# Antibody Fv edits against gamma-glutamylcyclotransferase

Target, gamma-glutamylcyclotransferase from Gammaproteobacteria: MRANVMENSYLFVYGTLRPRSGHEMSCWLAEKSHYIGAATLKGQLYQVSYYPALVAGNEWVLGDVYACPSDVWPHLDIFEEAVGLEPEYERHLTPILLATGQWLSAWVYWYQQPTTSLKPVVGGDWLTFVNVT

Starting Fv, numbered sequentially along each chain: VH: QVQLVQSGAEVKKPGASVKVSCKASGYTYTLYAINWMRQAPGQGLEWMGWILYIDGFTTYADKFQGRVTFTLDTSISTAYMELSRLRSDDTAVYYCARTKLTKRGRFEKEIWGQGTLVTVSS VL: DVVMTQSPLSLPVTLGQPASISCRSSQSLLNLLTGMGLHWYLQKPGQSPQLLIYEVSNRASGVPDRFSGSGSGTDFTLKISRVEAEDVGVYYCMQYLNARYTFGQGTKLEIK

Here is the predicted structure of the unmutated complex.
Amino acid sequence: MRANVMENSYLFVYGTLRPRSGHEMSCWLAEKSHYIGAATLKGQLYQVSYYPALVAGNEWVLGDVYACPSDVWPHLDIFEEAVGLEPEYERHLTPILLATGQWLSAWVYWYQQPTTSLKPVVGGDWLTFVNVT
Amino acid sequence: QVQLVQSGAEVKKPGASVKVSCKASGYTYTLYAINWMRQAPGQGLEWMGWILYIDGFTTYADKFQGRVTFTLDTSISTAYMELSRLRSDDTAVYYCARTKLTKRGRFEKEIWGQGTLVTVSS
Amino acid sequence: DVVMTQSPLSLPVTLGQPASISCRSSQSLLNLLTGMGLHWYLQKPGQSPQLLIYEVSNRASGVPDRFSGSGSGTDFTLKISRVEAEDVGVYYCMQYLNARYTFGQGTKLEIK
């Protein structure tokens, strides 16, 4: 029936894994995956430290989308601190809006810890936020 | 308490190749970058590139592209650096260093091997 | 490639006195995705390099608080508030931009 099948799922990235970050894992992800385009989703960003937290909310959060082969996910889960009994992040399928105006479902890493003591990222764009000092 | 133990000193002639090993002691965590550096006698540090421990994805510094190869044997927790077509100016101490690649791992102590002297002389 | 220029290259210091090492990059180290990837290393005599300061100003684990880092953009400074005998060695700045690393030339700190 099927001789060779490429399995892809979408990933929305909003922090270190965004393209052109220069991080080793971002370089790896770009090589393993196919870049789809810029996108947004509904949520709220907070600053944890040098990396952001995404939680539920009504603000637009800016990011990028990759189409990823099935073998990236165990490594991404480790990188995103999304493993173990009480993970810092969990990935869930989430509606995202491509810059082209099309909706699709993408995997997104959602922060699982309290945000009450964290600084909100005004504007929902992590890259802009970390370069404003 | 992870330590990186590198292979012993080597003496090579120009035109030969050398392969330096870098073995991690300790258990389990799988998402690393292994960086390779060298230091010629009396000189500063020079980055040669890195390899991702997960699947061997590599980046080489431009100066070494085409002469250097990084490989892994994950079954024995060992990374390798092979430098070919050796010249006398490749005489240096070669270091490996391991960095965790989780969001939090970049604040953990980076671990360096003890260094491997490679001497290239005719 | 990003070029890292350190000054001074040789730094004799009297015990107990402050020391300051400058590092300048040929282009801004402000990375839009990861922040500023400027790090400081110490290589003590006969030892491998060890991380002192990461991301400009954060002390690595076990590094005494007499070490501090500062700077932004292209100009960075490592300070030692009071030099001790164990601080002897060569100090390197190192940049991380686009998953590529460049070291400065090194600054040899000696007790005079």

All structures and outcomes here are predicted computationally, not measured by experiment.

## CDR-H3, the light-chain loops and the target's glutamates

Variant 1 puts tyrosine in place of heavy-chain Arg104, in CDR-H3, and is favored by the calculation. The arginine lies against target Glu81 and forms a salt bridge with Glu88. Tyrosine keeps the Glu81 contact, hydrogen-bonds to Glu88 and also meets target Tyr51, so its ring and hydroxyl may suit this mixed aromatic and acidic patch. Nearby, heavy-chain Thr102 trades a hydrogen bond to target Glu81 for one from its backbone to target His23. This variant becomes the incumbent.

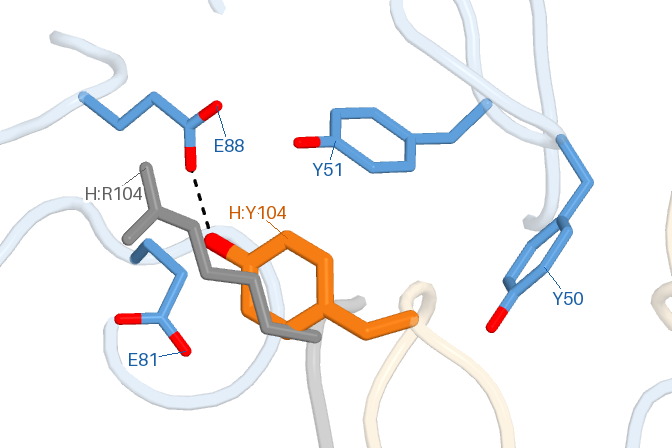
Tyrosine (orange) in place of heavy-chain Arg104 (gray), with target Tyr50, Tyr51, Glu81 and Glu88 in blue. Each close-up shows one of several predicted models, with close polar atoms joined by dashes; a bond that most other predictions lack is treated as absent in the text.

Variant 2 combines serine in place of heavy-chain Ala33, arginine in place of heavy-chain Tyr104 and proline in place of light-chain Met36. The set is predicted to be neutral. Position 33 has no steady target contact either way. The arginine forms salt bridges with target Glu81 and Glu88, and the proline reaches target Tyr50, but heavy-chain Arg106 loses its salt bridge to target Glu24. Gains and losses may cancel, and the incumbent stays.

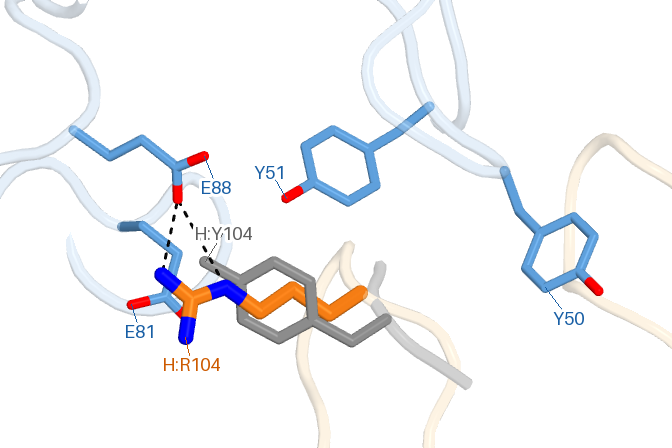
Arginine in place of heavy-chain Tyr104, with target Tyr50, Tyr51, Glu81 and Glu88.

With arginine in place of light-chain Tyr96, in CDR-L3, variant 3 ranks about level with the incumbent. The tyrosine makes no consistent target contact in the incumbent's model, whereas arginine pairs with target Glu24. Light-chain Leu33 meanwhile loses touch with target Val130. The added salt bridge brings no net advantage, and the edit is dropped.

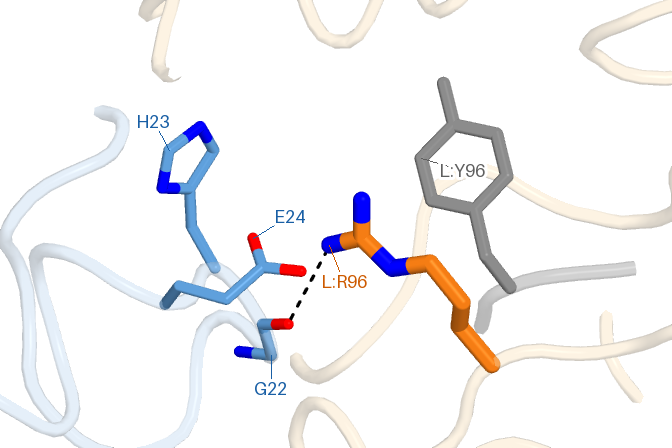
Arginine in place of light-chain Tyr96, beside target Gly22, His23 and Glu24.

Variant 4 has serine in place of heavy-chain Gly105, proline in place of heavy-chain Glu108 and histidine in place of light-chain Met36. Predicted binding is stronger. None of the old residues steadily engages the target. Now the Ser105 backbone hydrogen-bonds to target Tyr50, and His36 rests against the same residue. Pro108 stays out of contact, though proline could stiffen CDR-H3. Engaging Tyr50 from both chains is a plausible explanation, but no single edit can be credited. All three are carried forward.

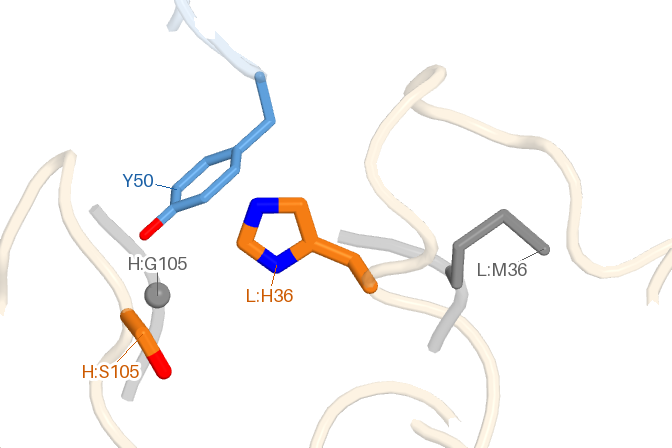
Serine in place of heavy-chain Gly105 and histidine in place of light-chain Met36, with target Tyr50.

Histidine in place of heavy-chain Tyr104, variant 5, is expected to hurt. Like tyrosine, it contacts target Tyr51 and Glu81 and hydrogen-bonds to Glu88, and it adds a hydrogen bond to Tyr51. However, it no longer packs against Glu88, and the backbone bond from heavy-chain Thr102 to target His23 disappears. The smaller ring may fill the site less well, so Tyr104 stays.

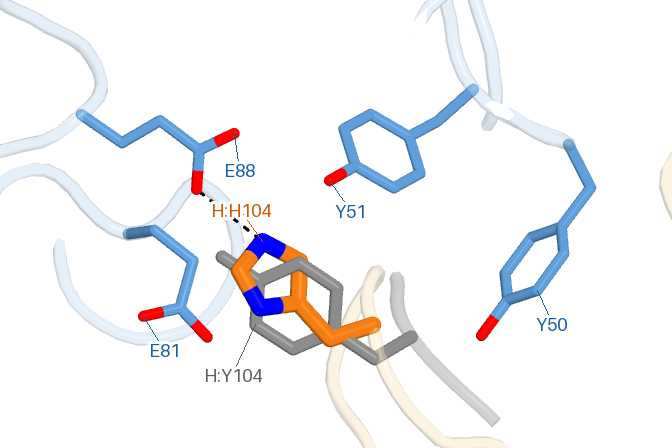
Histidine in place of heavy-chain Tyr104, among target Tyr50, Tyr51, Glu81 and Glu88.

Variant 6, lysine in place of heavy-chain Tyr104, ranks lower than the incumbent. Lysine still lies along target Tyr51 and Glu81, and a salt bridge to Glu88 replaces the tyrosine's hydrogen bond and packing there. Taken with the arginine and histidine results, this suggests that the fit of a large ring matters more here than positive charge, despite the acidic surroundings.

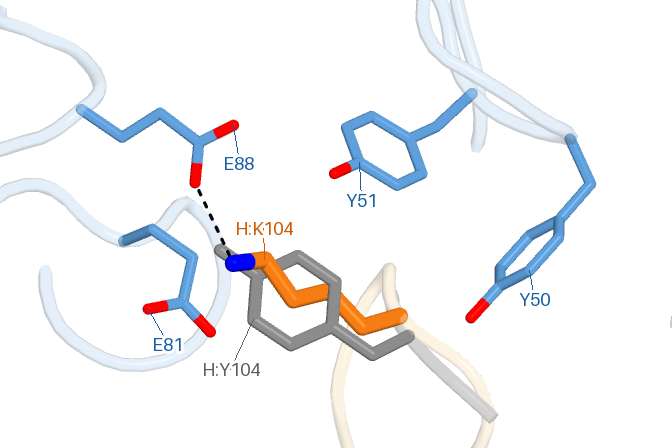
Lysine in place of heavy-chain Tyr104, with target Tyr50, Tyr51, Glu81 and Glu88.

Variant 7 brings glycine in place of heavy-chain Leu31, serine in place of heavy-chain Arg106 and leucine in place of light-chain Asn98. It is strongly disfavored by the calculation. Glycine gives up the hydrophobic contact of Leu31 with target Ile78 and Phe79. Serine only grazes target His23 and Glu24, where Arg106 makes a hydrogen bond and a salt bridge, respectively. Position 98 stays at the fringe of target Gly22. Either heavy-chain loss could be costly, but their effects are not separated.

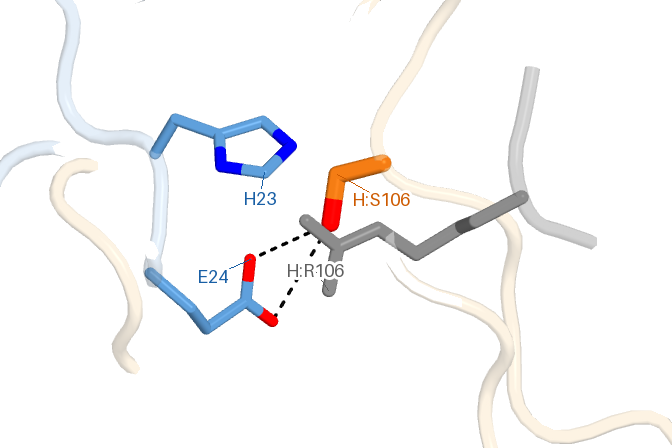
Serine in place of heavy-chain Arg106 near target His23 and Glu24, with the old binder overlaid on the new pose.

## CDR-L1, CDR-H2 and CDR-L3 around the Glu24 helix

In variant 8, glycine in place of light-chain Thr34 is predicted to be deleterious. This CDR-L1 threonine only brushes target Tyr50, and the glycine is similarly marginal near target Val130 and Asn131. Elsewhere, light-chain Leu32 gains contact with target Arg20, while heavy-chain Arg106 meets target Tyr50 and loses its salt bridge to Glu24. The cost may therefore be indirect, with a more flexible loop letting the interface shift.

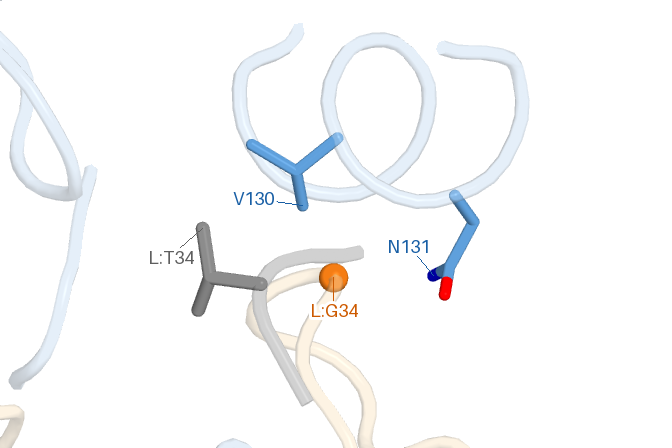
Glycine in place of light-chain Thr34 near target Val130 and Asn131, with the old binder overlaid on the new pose.

Variant 9 has leucine in place of heavy-chain Phe57, in CDR-H2, and ranks higher. Both side chains sit against Cys27, Trp28 and Glu31 on a target helix, so the local contacts do not explain the gain. Farther away, light-chain Glu55 now touches and hydrogen-bonds to target Tyr50, while light-chain Ala99 loses its backbone bond to target Gly22. The smaller hydrophobic residue may let the Fv settle differently. Leu57 joins the incumbent.

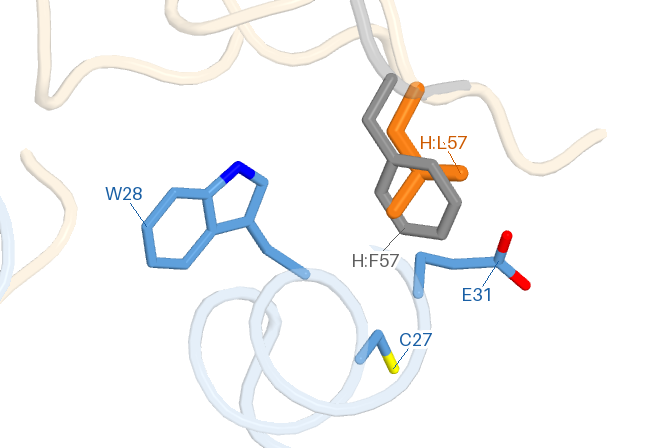
Leucine in place of heavy-chain Phe57, with target Cys27, Trp28 and Glu31.

Variant 10 tries arginine in place of light-chain Tyr96 on this newer incumbent, and predicted binding is weaker. Here the tyrosine both lies against target Glu24 and hydrogen-bonds to it. Arginine substitutes a salt bridge, and heavy-chain Arg106 loses its hydrogen bond to target His23. The same edit is neutral in variant 3, perhaps because the tyrosine there has no steady contact to give up.

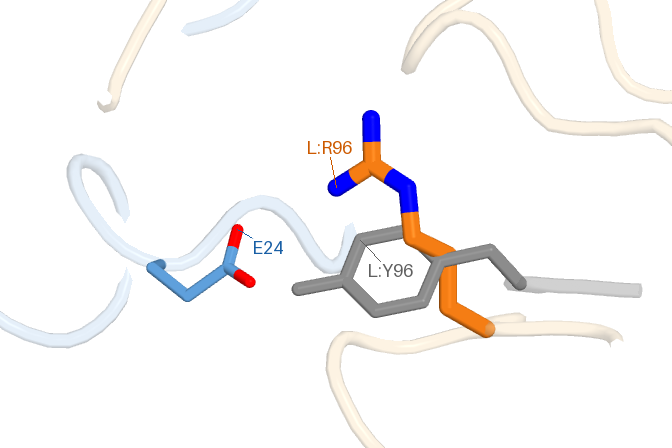
Arginine in place of light-chain Tyr96, with target Glu24.

Aspartate in place of light-chain Asn98, variant 11, is disfavored by the calculation. The asparagine skims target Ser21 and Gly22, and the aspartate only Gly22. Light-chain Ala99 regains its backbone bond to Gly22, but light-chain Thr34 comes away from target Gly22 and His23, and heavy-chain Lys103 loses its hydrogen bond to the backbone of target Glu80. These shifts, or extra negative charge facing an acidic surface, may be responsible.

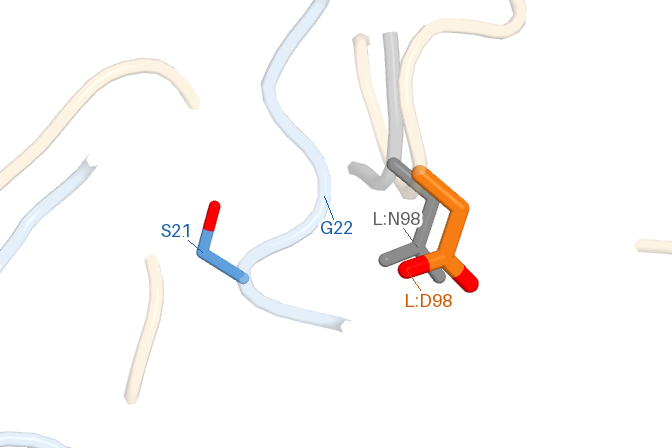
Aspartate in place of light-chain Asn98, near target Ser21 and Gly22.

Variant 12 carries phenylalanine in place of light-chain Leu30 and ranks lower. Leucine hardly reaches target Thr133, while the larger ring settles against Val132, near the end of the target chain. Again the backbone bond of light-chain Ala99 returns and light-chain Thr34 parts from target Gly22 and His23. A new hydrophobic contact at the rim apparently does not make up for disturbing CDR-L1.

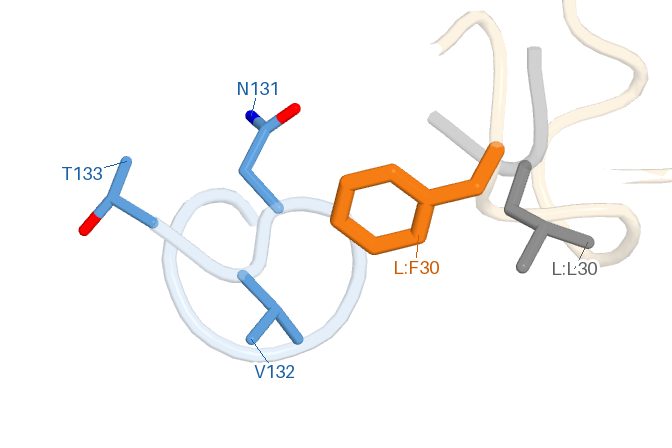
Phenylalanine in place of light-chain Leu30, with target Asn131, Val132 and Thr133.

Proline in place of light-chain Asn31, variant 13, leaves predicted binding about the same. A glancing contact with target Val130 and Asn131 becomes an equally faint one with Tyr50. Light-chain Leu32, Leu33 and Thr34 lose contact with target Tyr50, Ser21 and Gly22, respectively, while light-chain Leu30 gains target Asn131 and light-chain Ala99 recovers its backbone bond. The exchange appears even, and the incumbent is retained.

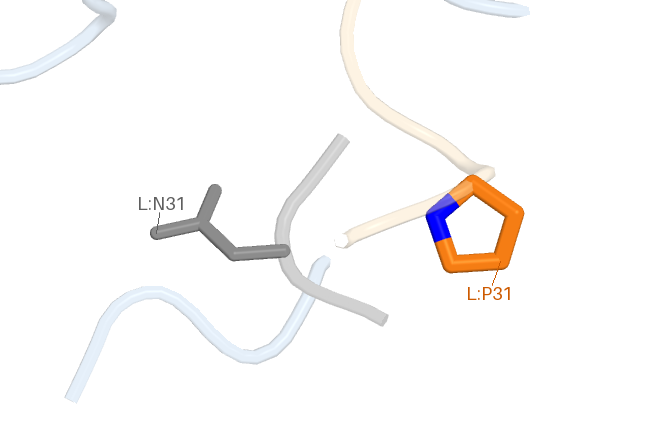
Proline in place of light-chain Asn31, with the old binder overlaid on the new pose and no target residue close enough to draw.

Variant 14, tyrosine in place of heavy-chain Leu52, is expected to hurt considerably. The CDR-H2 leucine rests on target Glu24. Tyrosine lies against target Trp28 instead, and heavy-chain Ile54 loses its own contact with that residue. Light-chain Tyr101 gains a hydrogen bond to Glu24, but light-chain Leu32 leaves target Tyr50, and heavy-chain Lys103 swaps its bond to the target Glu80 backbone for contact with Phe79. The ring is probably too bulky for this closely fitted spot.

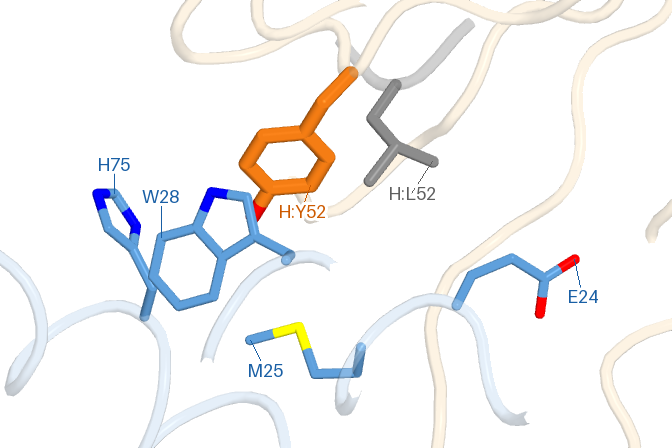
Tyrosine in place of heavy-chain Leu52, with target Glu24, Met25, Trp28 and His75.

For variant 15, asparagine in place of light-chain Leu30 is predicted to be neutral. The leucine's faint contact with target Thr133 disappears, and no other contact changes. This rim position seems not to need a hydrophobic side chain, and it tolerates a small polar one better than phenylalanine. The incumbent keeps Leu30.

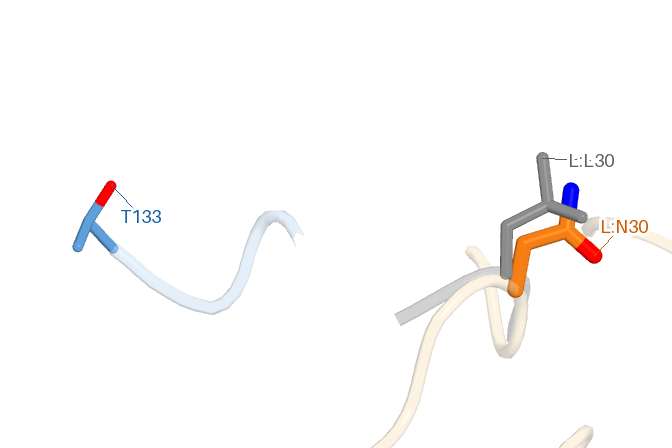
Asparagine in place of light-chain Leu30, with target Thr133.

## CDR-H3 at target Met25 and Tyr51

Variant 16 joins histidine in place of heavy-chain Leu101, arginine in place of heavy-chain Tyr104 and isoleucine in place of light-chain Leu32. Predicted binding is far weaker. Histidine adds a hydrogen bond to target Glu24 but gives up the leucine's contact with Met25. Arginine replaces the hydrogen bond to target Glu88 with salt bridges to Glu81 and Glu88, and position 32 moves from target Tyr50 to Val130. Heavy-chain Leu52 also leaves Glu24, and heavy-chain Thr102 and Lys103 lose hydrogen bonds. Disrupted central packing may outweigh the new polar contacts, though no edit can be singled out.

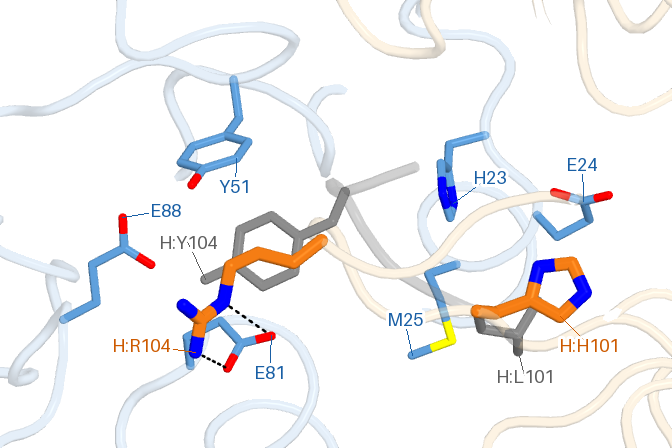
Arginine in place of heavy-chain Tyr104 and histidine in place of heavy-chain Leu101, with target His23, Glu24, Met25, Tyr51, Glu81 and Glu88.

## The whole interface

The best design overall is variant 9, which ranks far higher than the start and has a confidently predicted interface. It carries heavy-chain Leu57, Tyr104, Ser105 and Pro108, together with light-chain His36.

Final Fv: VH: QVQLVQSGAEVKKPGASVKVSCKASGYTYTLYAINWMRQAPGQGLEWMGWILYIDGLTTYADKFQGRVTFTLDTSISTAYMELSRLRSDDTAVYYCARTKLTKYSRFPKEIWGQGTLVTVSS VL: DVVMTQSPLSLPVTLGQPASISCRSSQSLLNLLTGHGLHWYLQKPGQSPQLLIYEVSNRASGVPDRFSGSGSGTDFTLKISRVEAEDVGVYYCMQYLNARYTFGQGTKLEIK

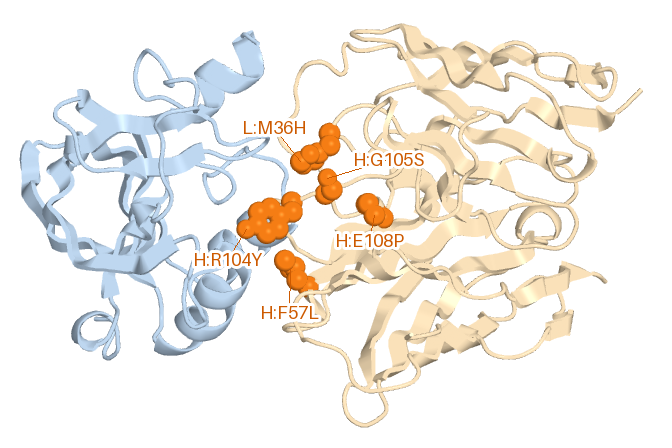
The final complex, with the target pale blue, the binder pale orange and side chains that differ from the start as orange spheres.

The predictions favor aliphatic side chains against the target's helices: heavy-chain Leu31, Leu52, Ile54, Leu57 and Leu101 cover the surface around target Met25, Trp28, Ile78 and Phe79. In the favored models, heavy-chain Lys103 and Arg106 supply positive charge to target Glu80 and Glu24, respectively. Tyrosine is preferred at heavy-chain 104, beside target Tyr51 and Glu88, and at light-chain 96, against target Glu24. Light-chain Leu32, His36 and Glu55 gather around target Tyr50, and threonine is favored over glycine at light-chain 34.

The calculations argue against a bulky ring at heavy-chain 52 or light-chain 30, an acid at light-chain 98, and combinations that strip contacts from heavy-chain 31, 101 or 106. Although the site is rich in glutamate, trading a well-seated tyrosine for a salt bridge brings no predicted gain.